Researcher: The surface this binder covers belongs to a four helix bundle protein from Campylobacterota, and it takes in the start of the chain and part of a helix near the other end.

The target sequence is: MYENLPIFRKAMQLNVTIEEAVRGFSRYHKYSIGMELRQKARAVIYAIYKVYFATDKEQALGALRDCAEELKIIIYLAQELKALRDFKQFELVSQMARELARQSQGWLRSQSSHPSRQG

The starting binder, a 69-residue minibinder, is: ELDVEIDKGMSEENILDYIHQYAGMGESEEEELEIGEEVYEQLLEQAEDEEMAEKIREAFEKFKAKVLA

Structure prediction before any mutation:
């Protein structure tokens, strides 16, 4: 079941950690970059669900990878905007997102004869 | 650290995907192989019969081939 997938567990942990981080944002940042963070983090979970049920897993995994890469960018932006001010919290969230992105790349490798798929 | 849990219904392909997802956490080819081997060993410990153990062994051989390719 998709709930037991390692990447799903990572995505869920990341979502919880992001929710905790956004709770500490200023009001302005909660409803700007914070909203984008939460929405993208949830989109990753939905993308994993879609891969699990996909007939063409390679295409669905490409979409998941792109979503994970975008999440990494938004996390970096949150740090640059000083919305995510706790460096240890930034380091944790950034590491989890990087790991999730690499998990998606590993999963894509398992499904492809060659890694020429565009995101 | 790794919460590896075998599912009795897993095909060889499901096991391969499972190993790749954990191994993807590695930041280098060496780390990917190291994590993949740890997952493999834990799955093998949980195998109930030789049929499942063979699926796990074959999945791990394919995993190594793909990472080293």
């Amino acid at each position: 079941m998709y709930e037991n997938l390692p990447i799903f567990r990572k995505a869920m942990q990341l979502n919880v950690t992001i929710e905790e981080a956004v709770r500490g944002f200023s009001r302005y940042h909660k409803y700007s970059i914070g909203m984008e963070l939460r929405q993208k983090a949830r989109a990753v979970i939905y993308a994993i669900y879609k891969v699990y049920f996909a007939t063409d897993k390679e295409q669905a995994l490409g979409a998941l990878r792109d979503c994970a890469e975008e999440l990494k960018i938004i996390i970096y932006l949150a740090q640059e905007l000083k919305a995510l001010r706790d460096f240890k919290q930034f380091e944790l969230v950034s590491q989890m997102a990087r790991e999730l992105a690499r998990q998606s790349q590993g999963w894509l490798r398992s499904q492809s004869s060659h890694p020429s798929r565009q995101g | 650290e790794l919460d590896v849990e075998i599912d009795k219904g897993m095909s060889e392909e499901n096991i391969l995907d499972y190993i790749h997802q954990y191994a993807g956490m590695g930041e280098s080819e060496e780390e990917e192989l190291e994590i993949g081997e740890e997952v493999y060993e834990q799955l093998l410990e949980q195998a109930e019969d030789e049929e499942m153990a063979e699926k796990i062994r074959e999945a791990f051989e394919k995993f190594k081939a793909k990472v080293l390719a």

How do they meet?

Modeller: Structures and binding effects alike are computational predictions, not experimental measurements. The binder's first helix lies across target Pro6, Ile7 and the stretch from Glu99 to Gln111, while acidic binder residues pair with target Arg9 and Arg109. Each design is compared with the best so far, the reference.

Researcher: Does Glu13→Gln in the binder's first helix enhance predicted binding?

Modeller: Yes, it enhances predicted binding and becomes the reference. Glu13 only grazes target Gln111, whereas Gln13 hydrogen-bonds to the backbone of target Ser110. An amide can donate a hydrogen bond where a carboxylate cannot, which may explain the gain.

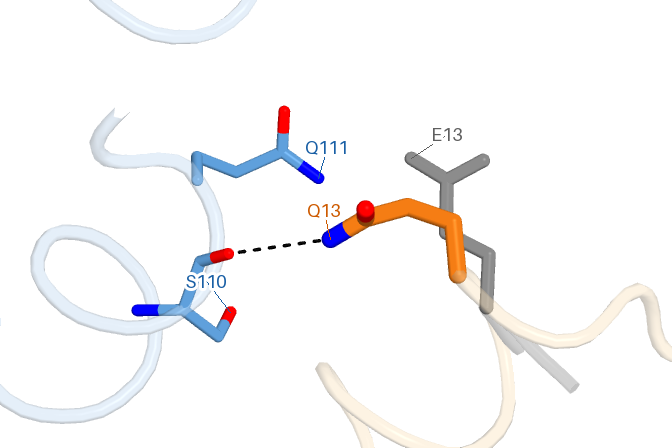
Glu13→Gln near target Ser110 and Gln111, with the old side chain gray, the new one orange and target residues blue. The close-ups each come from a single predicted structure, whose polar contacts are dashed; the text counts only contacts that most of the models share.

Researcher: Imagine the reference with only Asp3→Glu, in the opening loop. How would its predicted affinity compare?

Modeller: Higher in the model, so it is kept. The local contacts don't explain this: Asp3 has a salt bridge and backbone hydrogen bond with target Arg9, which Glu3 hardly reaches. The binder shifts, however, its Asp17 trading target Trp107 and Ser110 for Lys57, and its Asn14 and Tyr18 meeting target Tyr52 and Asn4.

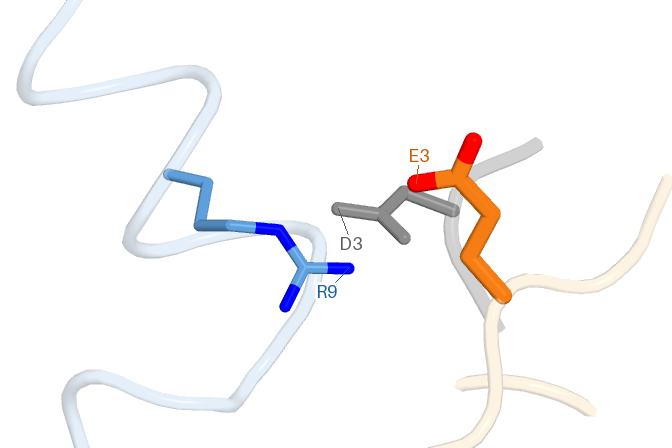
Asp3→Glu beside target Arg9.

Researcher: Say whether Glu5→Asn, in the same loop, raises predicted binding.

Modeller: It doesn't; it lowers predicted binding, and Glu5 stays. Glu5 just brushes target Asn4, and Asn5 has no steady partner. The binder moves again, regaining target Trp107 but losing the new contacts with Tyr52, Lys57 and Asn4. That rearrangement may matter more than the side chain.

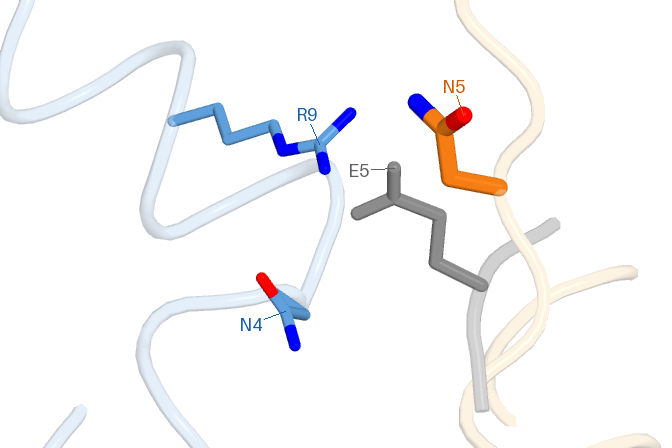
Glu5→Asn with target Asn4 and Arg9.

Researcher: Briefly: Asp7→Ile in that loop, Lys66→Leu in the third helix, and binding?

Modeller: The pair greatly impairs predicted binding, leaving no reliable pose, and is dropped. Asp7 hydrogen-bonds to the backbone of target Met1, which an isoleucine side chain cannot do, while Lys66 only skims the region around target Ser110. Neither substitution can be blamed separately.

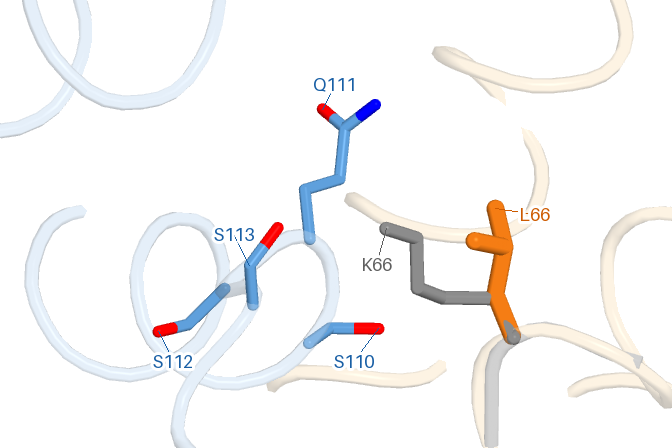
Lys66→Leu, laid onto the earlier pose, near target Ser110, Gln111, Ser112 and Ser113.

Researcher: Does His20→Met in the first helix, together with Lys66→Ile, enhance predicted binding?

Modeller: Yes, predicted binding improves, and both carry forward. His20 hydrogen-bonds to target Ser110; Met20 instead lies against Gly106, Arg109 and Ser110. Ile66 rests on target Arg109 and Ser113, and the binder shifts away from Tyr52 and Lys57. Glycine leaves an exposed patch on a helix that methionine could cover well, though the credit belongs to the pair.

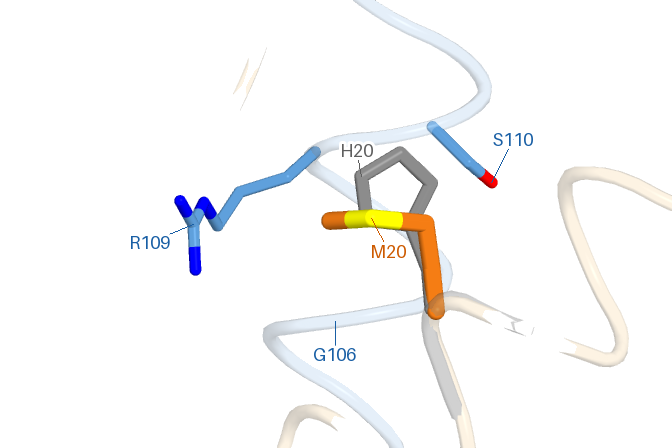
His20→Met, with the old binder laid onto the new pose, near target Gly106, Arg109 and Ser110.

Researcher: Imagine changing only Gln21→Ala, also in the first helix. How would affinity compare?

Modeller: Far lower predicted affinity, with no dependable pose, so Gln21 stays. It nestles against target Pro6, Ile7 and Trp107 and hydrogen-bonds to the Ile7 backbone. Alanine has neither the reach nor the amide, so it probably removes a link between the two parts of the site.

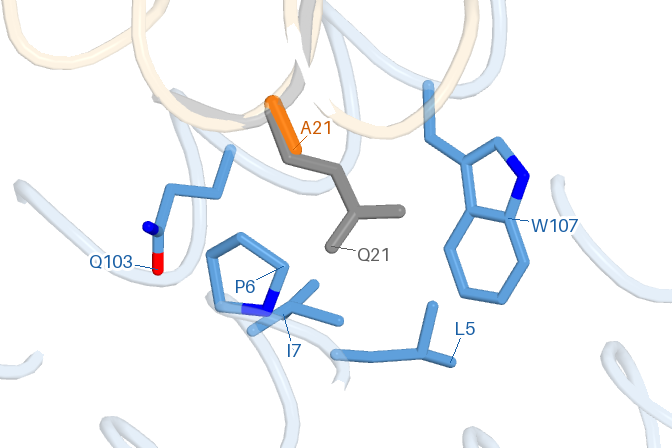
Gln21→Ala, laid onto the earlier pose, among target Leu5, Pro6, Ile7, Gln103 and Trp107.

Researcher: Say whether Met25→Leu, at the end of that helix, raises predicted binding.

Modeller: It does in the model, and joins the reference. Both side chains sit against target Glu99 and Gln103. Binder Glu27 gains a contact with target Arg102, while binder Gln13 loses its hold on target His114. The less flexible leucine may fill the same space at a smaller cost in ordering.

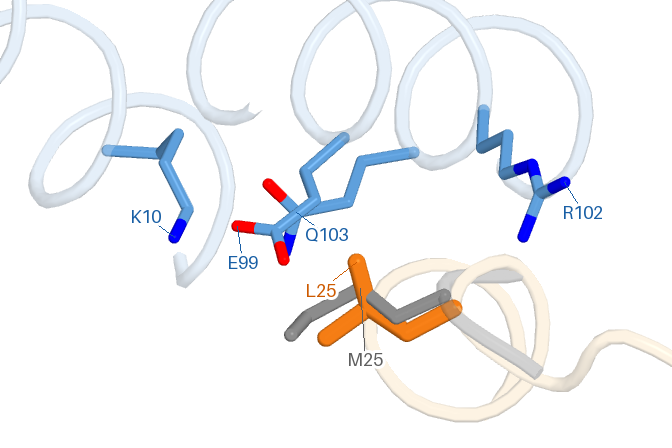
Met25→Leu near target Lys10, Glu99, Arg102 and Gln103.

Researcher: Briefly: Ser11→Thr in the opening loop, Gly24→Ala in the first helix, and binding?

Modeller: They improve predicted binding, and both are kept. Neither Ser11 nor Thr11 holds a contact. Gly24 hardly meets target Arg102, but Ala24 forms a backbone hydrogen bond to it, while binder Glu27 loses its salt bridge there. Alanine may steady the helix end, although its effect is not isolated.

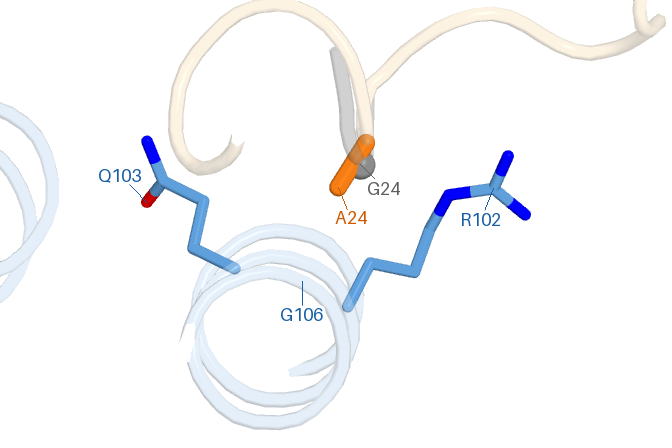
Gly24→Ala near target Arg102, Gln103 and Gly106.

Researcher: Does Glu27→Asp, in the loop after that helix, with Lys62→Glu in the third helix, enhance predicted binding?

Modeller: No, predicted binding is essentially unaltered, and the reference stands. Asp27 makes a salt bridge with target Arg102, which Glu27 only grazes, and Glu62 touches target His114, where Lys62 has no partner. Exposed contacts like these may gain little over contact with water.

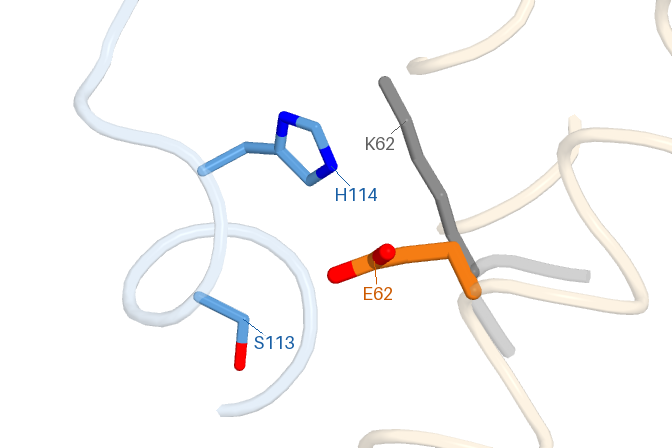
Lys62→Glu near target Ser113 and His114.

Researcher: Imagine Tyr22→Arg in the first helix, plus Ile66→Tyr. How would affinity compare?

Modeller: Much lower predicted affinity, so neither is kept. Arg22 still touches target Pro6, and Tyr66 spreads over target Ser110, Ser113, His114 and Pro115, beyond the light touch of Ile66. But binder Glu3 loses its salt bridge to target Arg9, and binder Asp7 lets go of target Asn4. Disturbance of that loop may outweigh the added contacts.

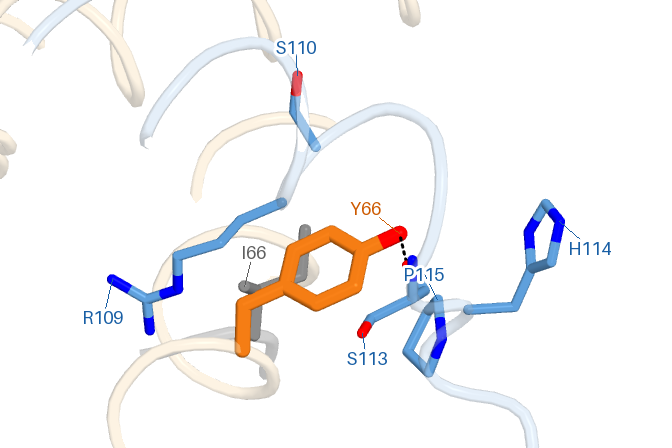
Ile66→Tyr with target Arg109, Ser110, Ser113, His114 and Pro115.

Researcher: Say whether Tyr22→Leu with Ile66→Val raises predicted binding.

Modeller: It doesn't; predicted binding falls, and both are discarded. Leu22 keeps the contact with target Pro6, and Val66, like Ile66, only skims target Arg109. The contacts offer little explanation, though an aromatic face often suits a proline ring especially well.

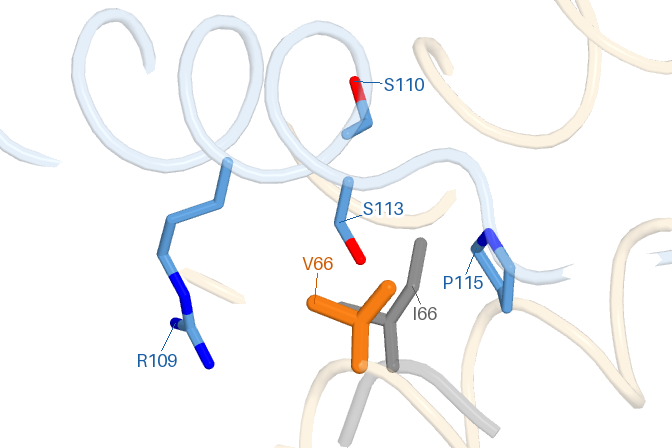
Ile66→Val near target Arg109, Ser110, Ser113 and Pro115.

Researcher: Briefly: Ala24→Arg and binding?

Modeller: It severely impairs predicted binding, and no convincing pose remains, so Ala24 stays. The alanine's backbone hydrogen-bonds to target Arg102. A long, positive side chain there probably crowds the target helix and repels its arginines.

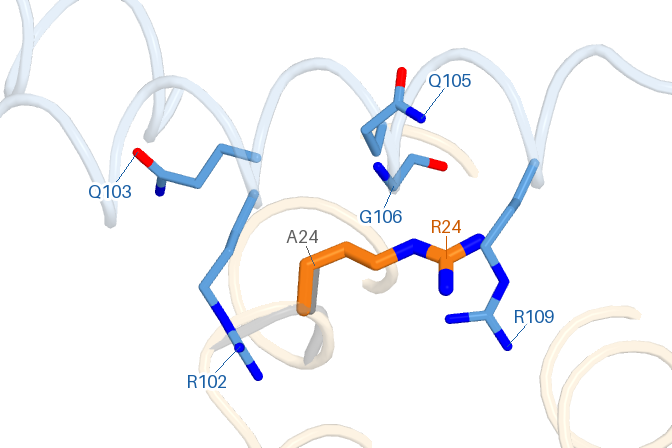
Ala24→Arg, laid onto the earlier pose, near target Arg102, Gln103, Gln105, Gly106 and Arg109.

Researcher: Does Glu27→Asp alone enhance predicted binding?

Modeller: No, predicted binding is about the same, and Glu27 remains. A faint contact with target Arg102 again becomes a salt bridge without benefit. This also suggests that Lys62→Glu is not masking a gain in the earlier pair.

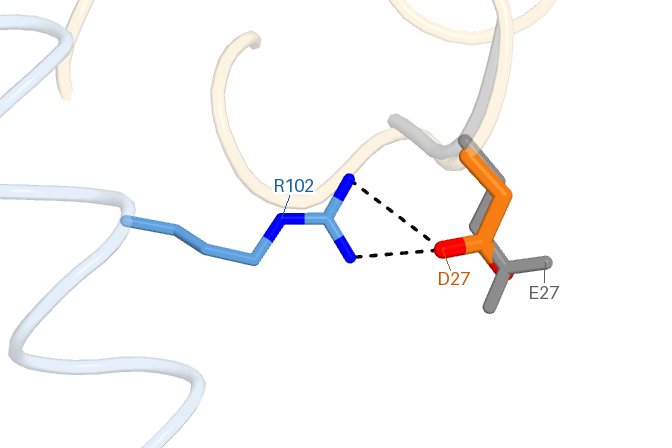
Glu27→Asp beside target Arg102.

Researcher: Imagine Glu5→Asn on the present reference. How would affinity compare?

Modeller: Comparable predicted affinity, so it is not adopted. Glu5 now has a salt bridge with target Arg9. Asn5 exchanges that for a backbone hydrogen bond to target Asn4, which binder Tyr18 also touches, perhaps compensating. The same substitution is unfavorable on the earlier reference, so its effect seems to depend on its surroundings.

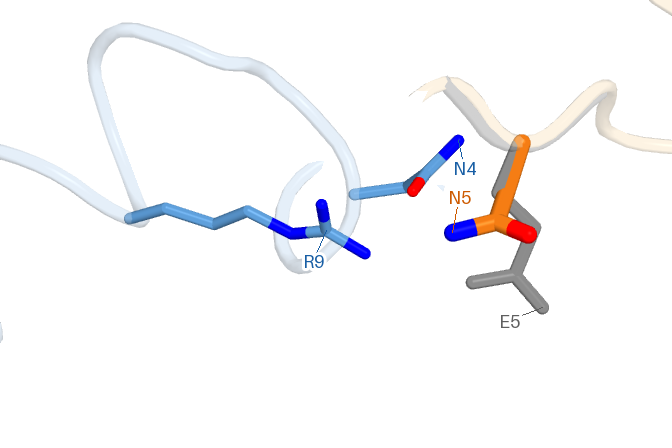
Glu5→Asn with target Asn4 and Arg9.

Researcher: Say whether Tyr22→Val alone raises predicted binding.

Modeller: It doesn't; it lowers predicted binding sharply, and Tyr22 stays. Valine still meets target Pro6, but binder Glu3 loses its salt bridge with target Arg9, and binder Asp7 loses contacts with target Met1 and Asn4. Tyrosine may both cover the proline and support the binder's loop, which would fit the arginine and leucine designs too.

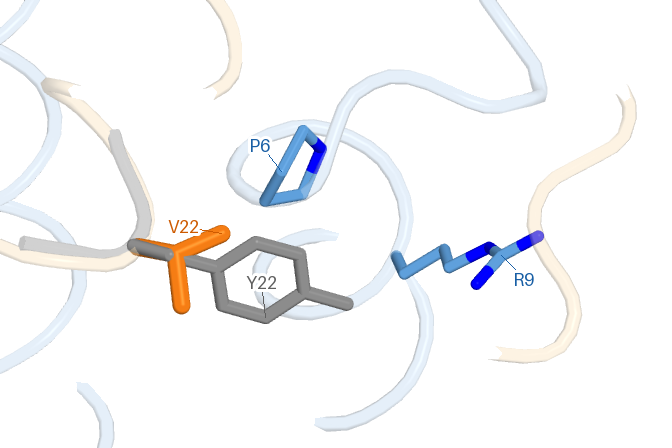
Tyr22→Val near target Pro6 and Arg9.

Researcher: Briefly: Ala53→Lys in the third helix, and binding?

Modeller: No appreciable effect is predicted, and the reference is unchanged. Neither residue makes steady contact with the target, so the new charge presumably just meets water.

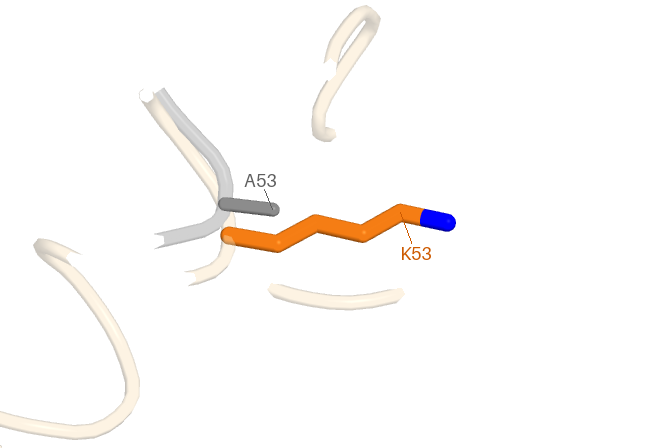
Ala53→Lys, with no target residue close enough to draw.

Researcher: Does Glu5→Leu with Leu25→Trp enhance predicted binding?

Modeller: No, it greatly reduces predicted binding, with no trustworthy pose, and is set aside. Leu5 cannot form the salt bridge with target Arg9, and tryptophan may be too bulky for the place against target Glu99 and Gln103. Asn5 gives up that bridge harmlessly on this reference, which casts suspicion on Trp25 without proving it responsible.

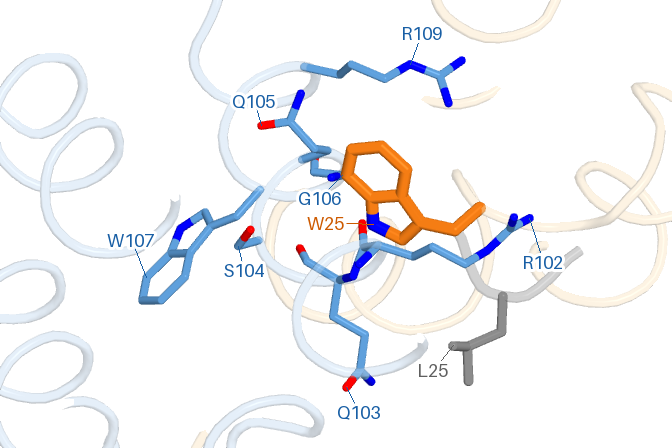
Leu25→Trp, laid onto the earlier pose, near target residues Arg102 through Trp107 and Arg109.

Researcher: Imagine only Asp17→His, in the first helix. How would affinity compare?

Modeller: Lower predicted affinity, so Asp17 stays. It hydrogen-bonds to target Trp107, Ser110 and Gln111. Histidine touches all three but loses the hydrogen bond to Trp107, and binder Gln13 loses its bond to the Ser110 backbone. A compact carboxylate probably fits this cluster of donors better.

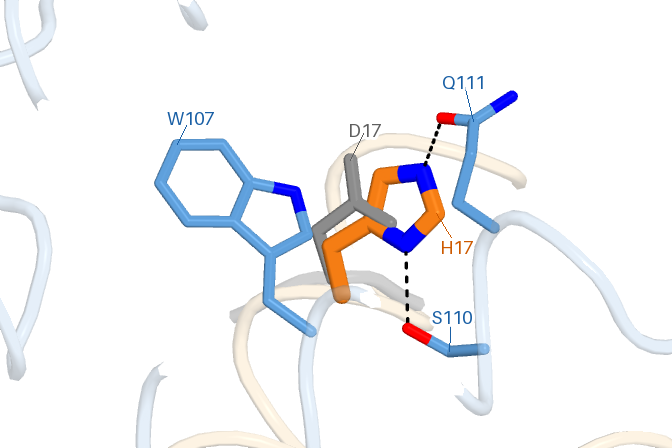
Asp17→His with target Trp107, Ser110 and Gln111.

Researcher: Which design is best overall?

Modeller: The one carrying Asp3→Glu, Ser11→Thr, Glu13→Gln, His20→Met, Gly24→Ala, Met25→Leu and Lys66→Ile. It is predicted to bind far better than the start, with a confidently modelled interface.

Its sequence is: ELEVEIDKGMTEQNILDYIMQYAALGESEEEELEIGEEVYEQLLEQAEDEEMAEKIREAFEKFKAIVLA

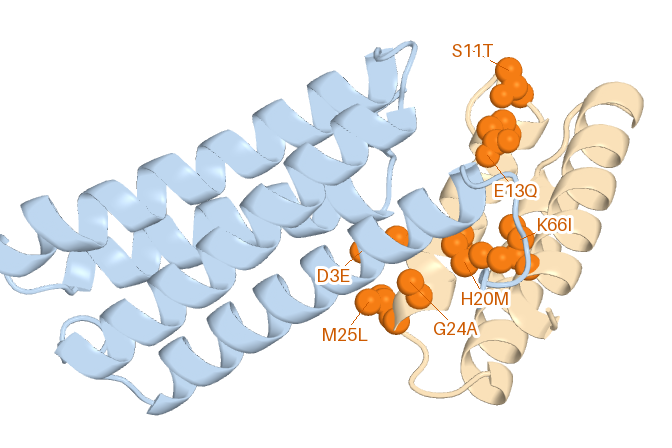
The whole final complex, target pale blue and binder pale orange, with side chains that differ from the start as orange spheres.

Researcher: What does this target want from a binder?

Modeller: The predictions favor an interface carried by the binder's first helix. Gln21 supplies an amide that reaches target Ile7, Tyr22 an aromatic ring against Pro6, and Asp17 a small acceptor for Trp107, Ser110 and Gln111. They also favor an amide at binder position 13, a small residue at 24 and leucine at 25. Methionine at 20 covers target Gly106, though its support comes only alongside Ile66.

Around that core, binder Glu3 and Glu5 pair with target Arg9, Asp7 meets target Met1 and Asn4, and Glu32 pairs with target Arg109, although not every salt bridge matters and an extra one at binder position 27 brings no predicted gain. The predictions argue against trimming Gln21, replacing Tyr22 or Asp17, putting a large positive residue at 24 and, less certainly, adding bulk at 25.